The target is a kinesin light chain from Triparma, possibly a single domain of it.

Target sequence: MGYNELRSCKGKRGRVRNRLHVREAFGEENVVTLNTLNQLGCRLQENGELEESRKVKERCLAGQERVLGEDHKDTLATVMNLGAVYHELEDYEKALEYYERALKGYEKTLGRTHPSTLDTVMNIATVYMDGLKDFGKAE

Starting nanobody, numbered sequentially along the chain: EVQLVESGGGLVQAGGSLRLFCAASGFTVSSYSIAWLRQAPGKRREWVALILINGSTYYADSVKDRFTISRDNAKNTVSLQMNSLKPEDTAIYFCARWLDSKSLLWGQGTQVTVSS

Predicted starting complex, target first:
């Protein structure tokens, strides 16, 4: 289960993680703990426990920023995933805040045309499209 | 009290150009990301262009290299220059900004009609 599983919450795994309540912010300083927090956050999201997923992913992000740095690929993936959790919570302002941070990091590290950069742009666009309540009247 | 007002739409022949404007009041356009969206009759709404707080711009594939989004901080506006217009660009165009976590701010839109 190498660091590749820290990248995103892609697909379901069909496995429910043991009840690991978000650890109080202790022990977040190493890669093993960060991998565990990331996997837990993804499983909580898959199970629809969006507020707990958000809390776990925010703790994971804080640790990744200290250990890996703000522009590290795993840090940016967590930023992107937080945007997605806020998007599912219908907190579109916060979703955009995280997506725009991820976009800035991907532009800097990977360039404007990289798939990760373009996926982030599409997520931002989707937030705007999801927010237009009266747009359906023109159908 | 915050508002966005779109203008600049009209009837244009295919191959022509139009410039749309999005005028903001009650807030500063450079403090927010601003999007242009459009909806044609009988079609899903789609995004067109995005300008981020840092000034980076992005476009939907269907308008890339034909449309340019820009921001004029002195006039507190965002504009959309639309060149090489096609009939499939016919739509109501809206500019939008998030107002809060669940509310989107947009205007009534401006109609663009491109005839062959």
């Amino acid at each position: 289960m190498g660091y590749n599983e820290l990248r995103s919450c892609k697909g379901k795994r069909g496995r429910v993680r043991n009840r690991l309540h978000v650890r109080e912010a202790f022990g977040e300083e190493n890669v093993v703990t960060l991998n565990t927090l990331n996997q837990l956050g993804c499983r909580l999201q898959e199970n629809g426990e969006l507020e707990e997923s958000r809390k776990v992913k925010e703790r994971c992000l804080a640790g990744q920023e200290r250990v890996l740095g703000e522009d590290h690929k795993d840090t940016l993936a967590t930023v992107m995933n937080l945007g997605a959790v806020y998007h599912e919570l219908e907190d579109y302002e916060k979703a955009l805040e995280y997506y725009e941070r991820a976009l800035k990091g991907y532009e800097k590290t990977l360039g404007r045309t990289h798939p990760s950069t373009l996926d982030t742009v599409m997520n931002i666009a989707t937030v705007y499209m999801d927010g237009l309540k009266d747009f359906g009247k023109a159908e | 009290e915050v508002q966005l007002v779109e203008s600049g739409g009209g009837l244009v022949q295919a191959g022509g150009s139009l410039r749309l404007f999005c005028a903001a009041s009650g807030f500063t356009v450079s403090s927010y990301s601003i999007a242009w969206l459009r909806q044609a009759p009988g079609k899903r709404r789609e995004w067109v262009a995005l300008i981020l707080i840092n000034g980076s711009t992005y476009y939907a594939d269907s308008v890339k290299d034909r449309f340019t989004i820009s921001r004029d901080n002195a006039k507190n506006t965002v504009s959309l220059q639309m060149n090489s217009l096609k009939p499939e660009d016919t739509a109501i165009y809206f500019c939008a900004r998030w107002l809060d976590s669940k509310s989107l701010l947009w205007g009534q839109g401006t109609q663009v009609t491109v005839s062959s």

All structures and binding effects described here come from computational prediction, not from experiments.

What does Ser101Asp do in the nanobody's CDR3? It is predicted to weaken binding. Ser101 rests against the target's Asp91 and forms a backbone-to-backbone hydrogen bond with Tyr92, whereas the candidate cannot be placed reliably. A new negative charge beside the target's Asp91 and Glu93 is a plausible cause. The starting design remains the incumbent.

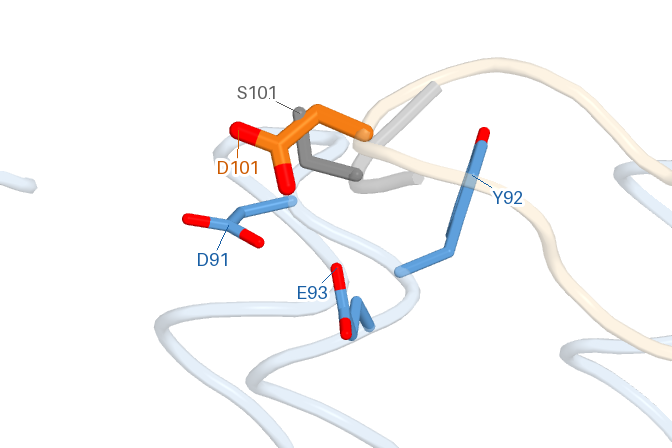
Ser101Asp near Asp91, Tyr92 and Glu93, with the old side chain in gray, the new one in orange and target residues in blue. Here and below, any dashes link polar atoms that lie close in one sampled model; the text counts only contacts that most of the models share.

How does Leu52Arg/Thr57Asn in CDR2 compare? This candidate is expected to be a weaker binder and is set aside. Leu52 lies against the target's Glu100 and Leu103, and the backbone of Thr57 hydrogen-bonds to Arg112. The new binding mode is uncertain. Arginine may suit the greasy Leu103 poorly, but the two substitutions cannot be separated here.

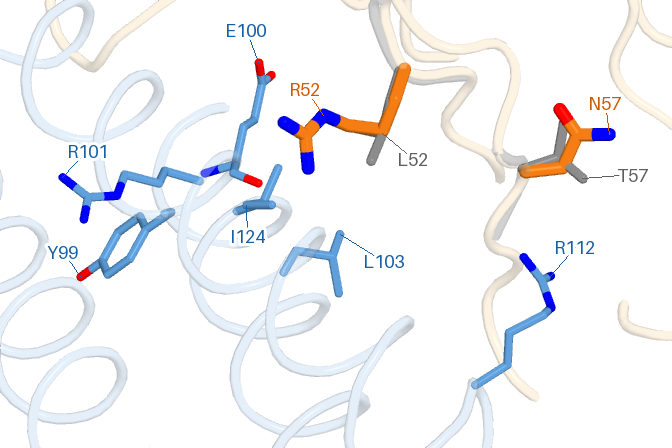
Leu52Arg/Thr57Asn laid onto the earlier pose, near the target's Glu100, Leu103 and Arg112.

What about Ser33Met/Leu99Ser, spanning CDR1 and CDR3? The pair is predicted to strengthen binding greatly. Met33 gives up serine's hydrogen bond to the target's Glu100, keeps the backbone bond to Tyr128, and stretches across Leu96, Glu100 and Ile124. Ser99 only grazes Glu93, while Leu99 had no steady partner.

Elsewhere, the nanobody's Trp47 gains contact with Met129 and its Asp100 comes near the like-charged Glu93. Leu52 loses touch with the target's Glu100, and Ser101 with Asp91 and Tyr92. Covering hydrophobic surface with methionine could explain the gain, though either substitution may contribute. Both enter the new incumbent.

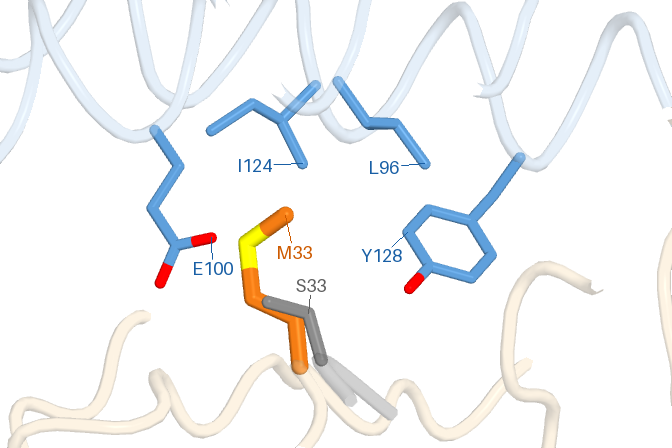
Ser33Met with the target's Leu96, Glu100, Ile124 and Tyr128.

Does Ser101Asn make a difference? Predicted binding is essentially unchanged, so the incumbent stands. Ser101 now merely brushes the target's Glu93, and asparagine finds no lasting contact. A neutral polar replacement apparently matters little at the edge of the interface.

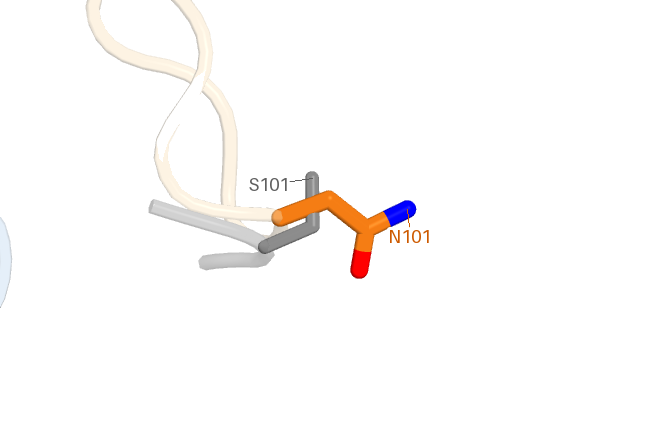
Ser101Asn, with no target residue close enough to be drawn.

Where does Leu52Phe/Tyr58Ser lead in CDR2? It is predicted to destabilize the complex severely and is dropped. Leu52 touches the target's Leu103, while Tyr58 nestles among Leu103, Glu107, Arg112, Thr117 and Val121 and hydrogen-bonds to Glu107. No dependable pose emerges for the candidate. Serine is too small to replace that ring, which is a likely cost, although phenylalanine could also crowd position 52.

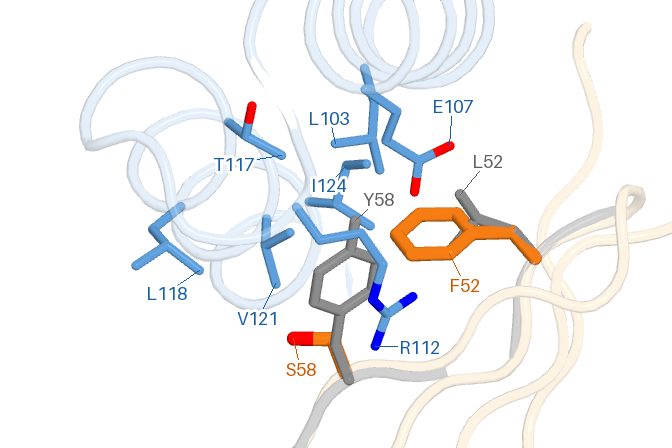
Leu52Phe/Tyr58Ser laid onto the earlier pose, near the target's Leu103, Glu107, Arg112, Thr117 and Val121.

What happens with Ile34Arg in CDR1? The candidate is expected to be a much weaker binder, and Ile34 stays. Both residues make only glancing contact with the target's Tyr128, and the nanobody's Trp98 loses contact with Gly131. That hardly explains so large an effect. This position usually faces a nanobody's core, where a charged side chain could disturb the support for the loops.

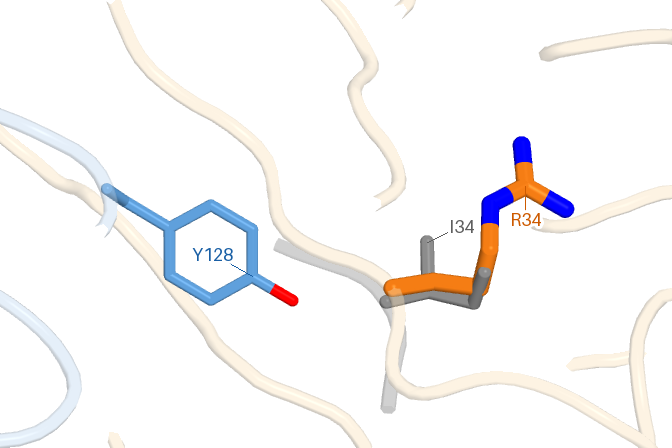
Ile34Arg beside the target's Tyr128.

And Leu52Asp/Leu104Asn, in CDR2 and CDR3? Together they are predicted to weaken binding sharply, and neither is kept. In the incumbent, Leu52 meets the target's Leu103, and Leu104 sits against Tyr128, Gly131 and Leu132. The candidate's placement is unreliable. Both substitutions put polar groups where leucine covers hydrophobic surface, so either could be responsible.

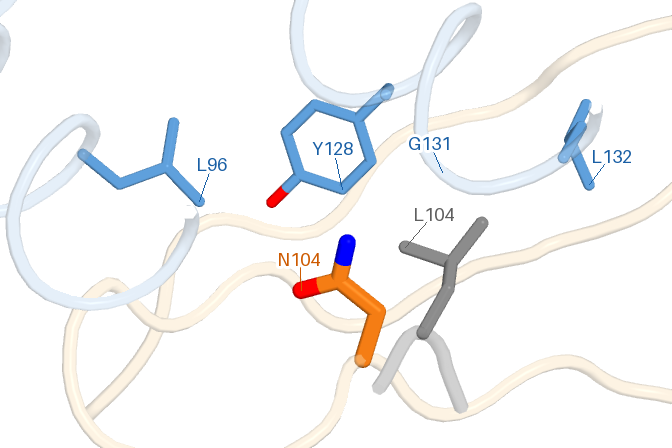
Leu104Asn laid onto the earlier pose, near the target's Leu96, Tyr128, Gly131 and Leu132.

How does Trp98Pro in CDR3 fare? It is predicted to stabilize the complex substantially. Tryptophan touches the target's Tyr92, Leu96, Val127 and Gly131, while the smaller proline fits against Glu93 and Leu96. The nanobody's Lys102 now leans on Asp91 and pairs its backbone with that of Tyr92, and the backbone of Ile53 gains a hydrogen bond to the target's Glu100. Removing bulk and stiffening the loop may let the surrounding residues settle closer. This candidate becomes the incumbent.

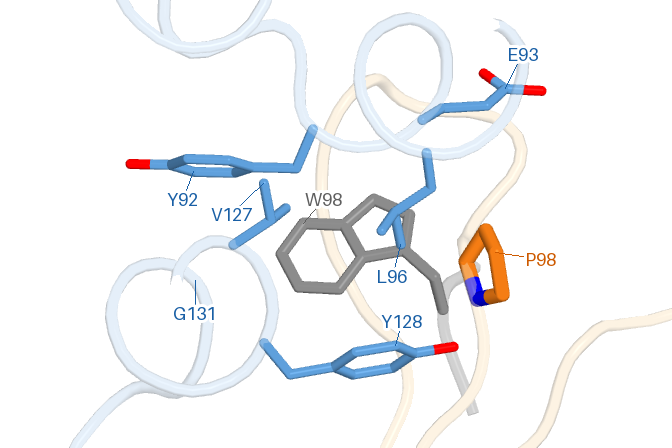
Trp98Pro among the target's Tyr92, Glu93, Leu96, Val127, Tyr128 and Gly131.

What comes of Ile53Thr in CDR2? A stronger binder is expected, and the substitution is carried forward. Threonine retains isoleucine's contact and backbone hydrogen bond with the target's Glu100, then adds side-chain hydrogen bonds to Glu100 and Lys104. Farther away, the framework's Phe94 reaches the target's Leu132. Threonine has a similar branched shape, and its hydroxyl probably suits these charged neighbors better than hydrocarbon does.

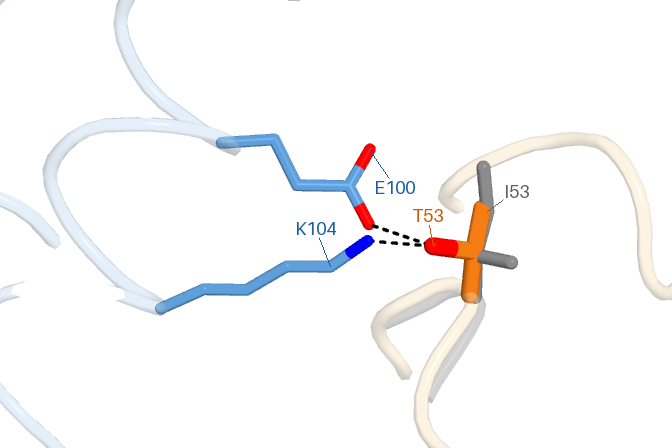
Ile53Thr with the target's Glu100 and Lys104.

What is the effect of Tyr58Phe/Leu104Asn? A large loss of binding strength is predicted, so the incumbent holds. Phenylalanine lacks the hydroxyl that Tyr58 offers the target's Glu107. Asparagine replaces a leucine that now contacts Tyr92, Tyr128, Gly131 and Leu132. The model cannot settle on a trustworthy arrangement. Leu104Asn has now appeared in two much weaker predictions, which makes it a suspect without clearing its partners.

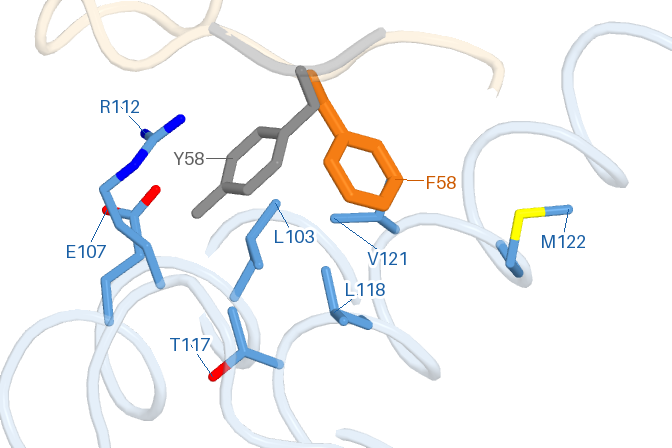
Tyr58Phe laid onto the earlier pose, near the target's Leu103, Glu107, Arg112 and Val121.

How does the complex respond to Leu52His/Arg97Ile, in CDR2 and CDR3? The pair is predicted to destabilize it markedly and is not adopted. His52 preserves leucine's current contacts with the target's Glu100 and Leu103 and adds a hydrogen bond to the Glu100 backbone. Position 97 only skims Tyr128 either way.

However, the nanobody's Thr53 loses its backbone bond to Glu100 and its bond to Lys104, and Asn54 also parts from Lys104. Histidine may gain its bond at its neighbors' expense, though Ile97 could also be reshaping CDR3.

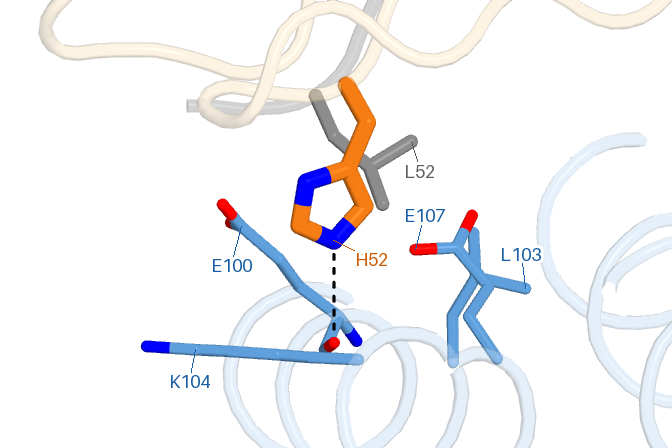
Leu52His near the target's Glu100, Leu103, Lys104 and Glu107.

What does Pro98Phe bring to CDR3? This candidate is expected to be a far weaker binder, and proline is retained. Phenylalanine has no stable target contact to replace proline's with Glu93 and Leu96, and the pose shifts. The nanobody's Met33, Trp47 and Phe94 lose contact with Leu96, Met129 and Leu132, respectively. With both tryptophan and phenylalanine trailing proline, the position seems to favor compactness, rigidity or both.

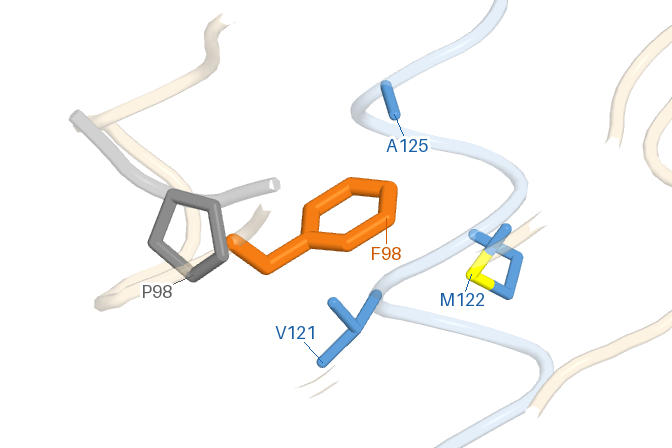
Pro98Phe with the old binder laid onto the new pose, near the target's Val121, Met122 and Ala125.

What follows from Ala35Leu in CDR1? Binding is predicted to weaken, leaving the incumbent in place. Leucine contacts the target's Tyr128 just as alanine does, but the nanobody's Trp47 loses Met129, Phe94 loses Leu132, and Pro98 loses Glu93. The larger side chain may act as a wedge, holding nearby surfaces apart.

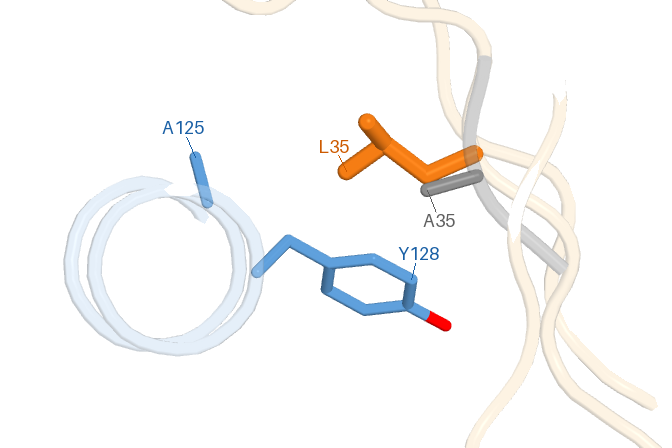
Ala35Leu beside the target's Ala125 and Tyr128.

How does the CDR3 charge reversal Lys102Glu play out? It is predicted to destabilize the complex and is discarded. Lys102 contacts the target's Asp91 and bonds with the Tyr92 backbone. The candidate adopts a different pose, with Glu102 touching the target's His21 and Leu37, bonding backbone to backbone with Val22, and forming a salt bridge with Arg59. Repulsion from Asp91 may disfavor the original site, and the new contacts apparently do not compensate.

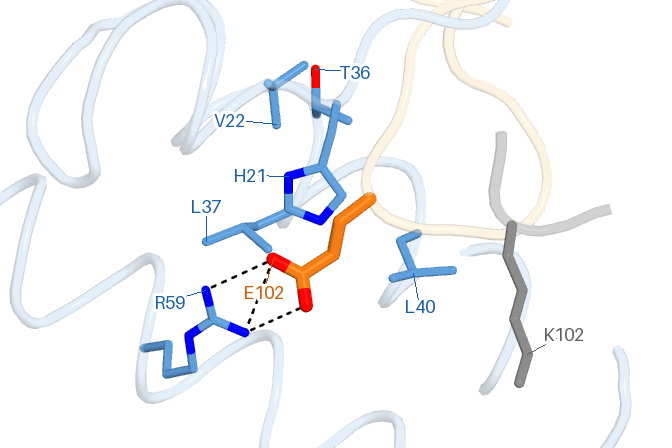
Lys102Glu with the old binder laid onto the new pose, near the target's His21, Val22, Leu37 and Arg59.

What if Met33Ser restores the original CDR1 residue? The result is expected to be a weaker binder, so methionine stays. Serine hydrogen-bonds to the target's Glu100 and Tyr128 but gives up methionine's close fit over Leu96, Glu100 and Ile124. This isolates Met33 as a contributor and suggests that hydrophobic coverage is worth more here than a polar contact.

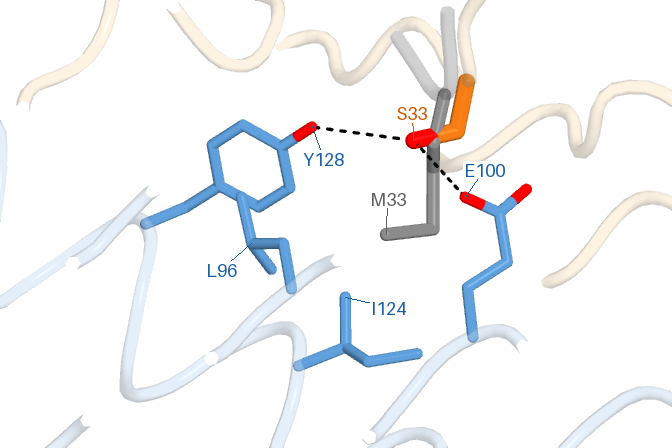
Met33Ser with the target's Leu96, Glu100, Ile124 and Tyr128.

What does Thr57Asn do by itself in CDR2? It leaves predicted binding about level, and the incumbent keeps its threonine. The hydrogen bond to the target's Arg112 comes from the backbone, so both residues provide it. This points toward Leu52Arg as the problem in the earlier pair, although the surrounding design has since changed.

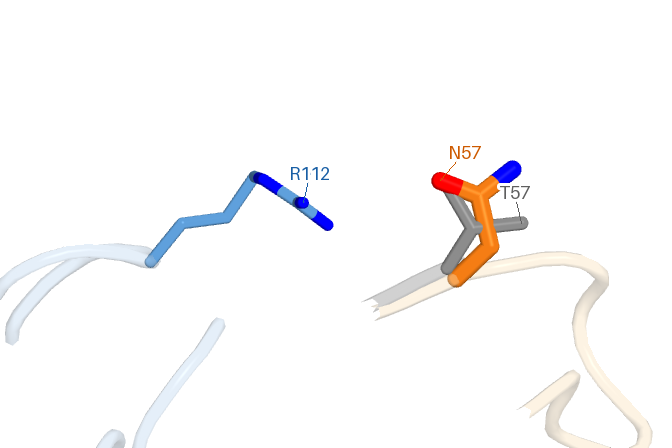
Thr57Asn beside the target's Arg112.

The best design overall carries Ser33Met/Ile53Thr/Trp98Pro/Leu99Ser. It is expected to be a much stronger binder than the starting nanobody, and its interface is modelled with confidence.

Final sequence: EVQLVESGGGLVQAGGSLRLFCAASGFTVSSYMIAWLRQAPGKRREWVALILTNGSTYYADSVKDRFTISRDNAKNTVSLQMNSLKPEDTAIYFCARPSDSKSLLWGQGTQVTVSS

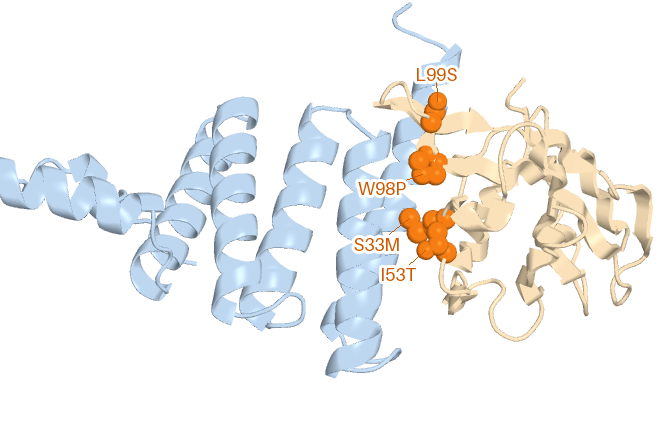
The final complex, with the target in pale blue, the nanobody in pale orange and the substituted side chains as orange spheres.

The predictions favor a close hydrophobic fit over the target's helical surface from Val121 to Leu132. The nanobody supplies this through framework residues Leu37, Trp47, Phe94 and Trp106, together with Leu50, Ala96 and Leu104. Within the loops, single substitutions support methionine at 33 to cover Leu96 and Ile124, a small residue at 35 against Tyr128, and compact, rigid proline at 98.

Around that center, the predictions favor matched polar groups: threonine at 53 for the target's Glu100 and Lys104, and lysine over glutamate at 102 beside Asp91. The nanobody's Asn54, Ser56 and Tyr58 all hydrogen-bond to Glu107. Leu52, Tyr58 and Leu104 look worth preserving, though they were only changed in pairs, while positions 57 and 101 tolerate asparagine. The changes to avoid are added negative charge at 101 or 102, arginine at 34, extra bulk at 35 and aromatic rings at 98.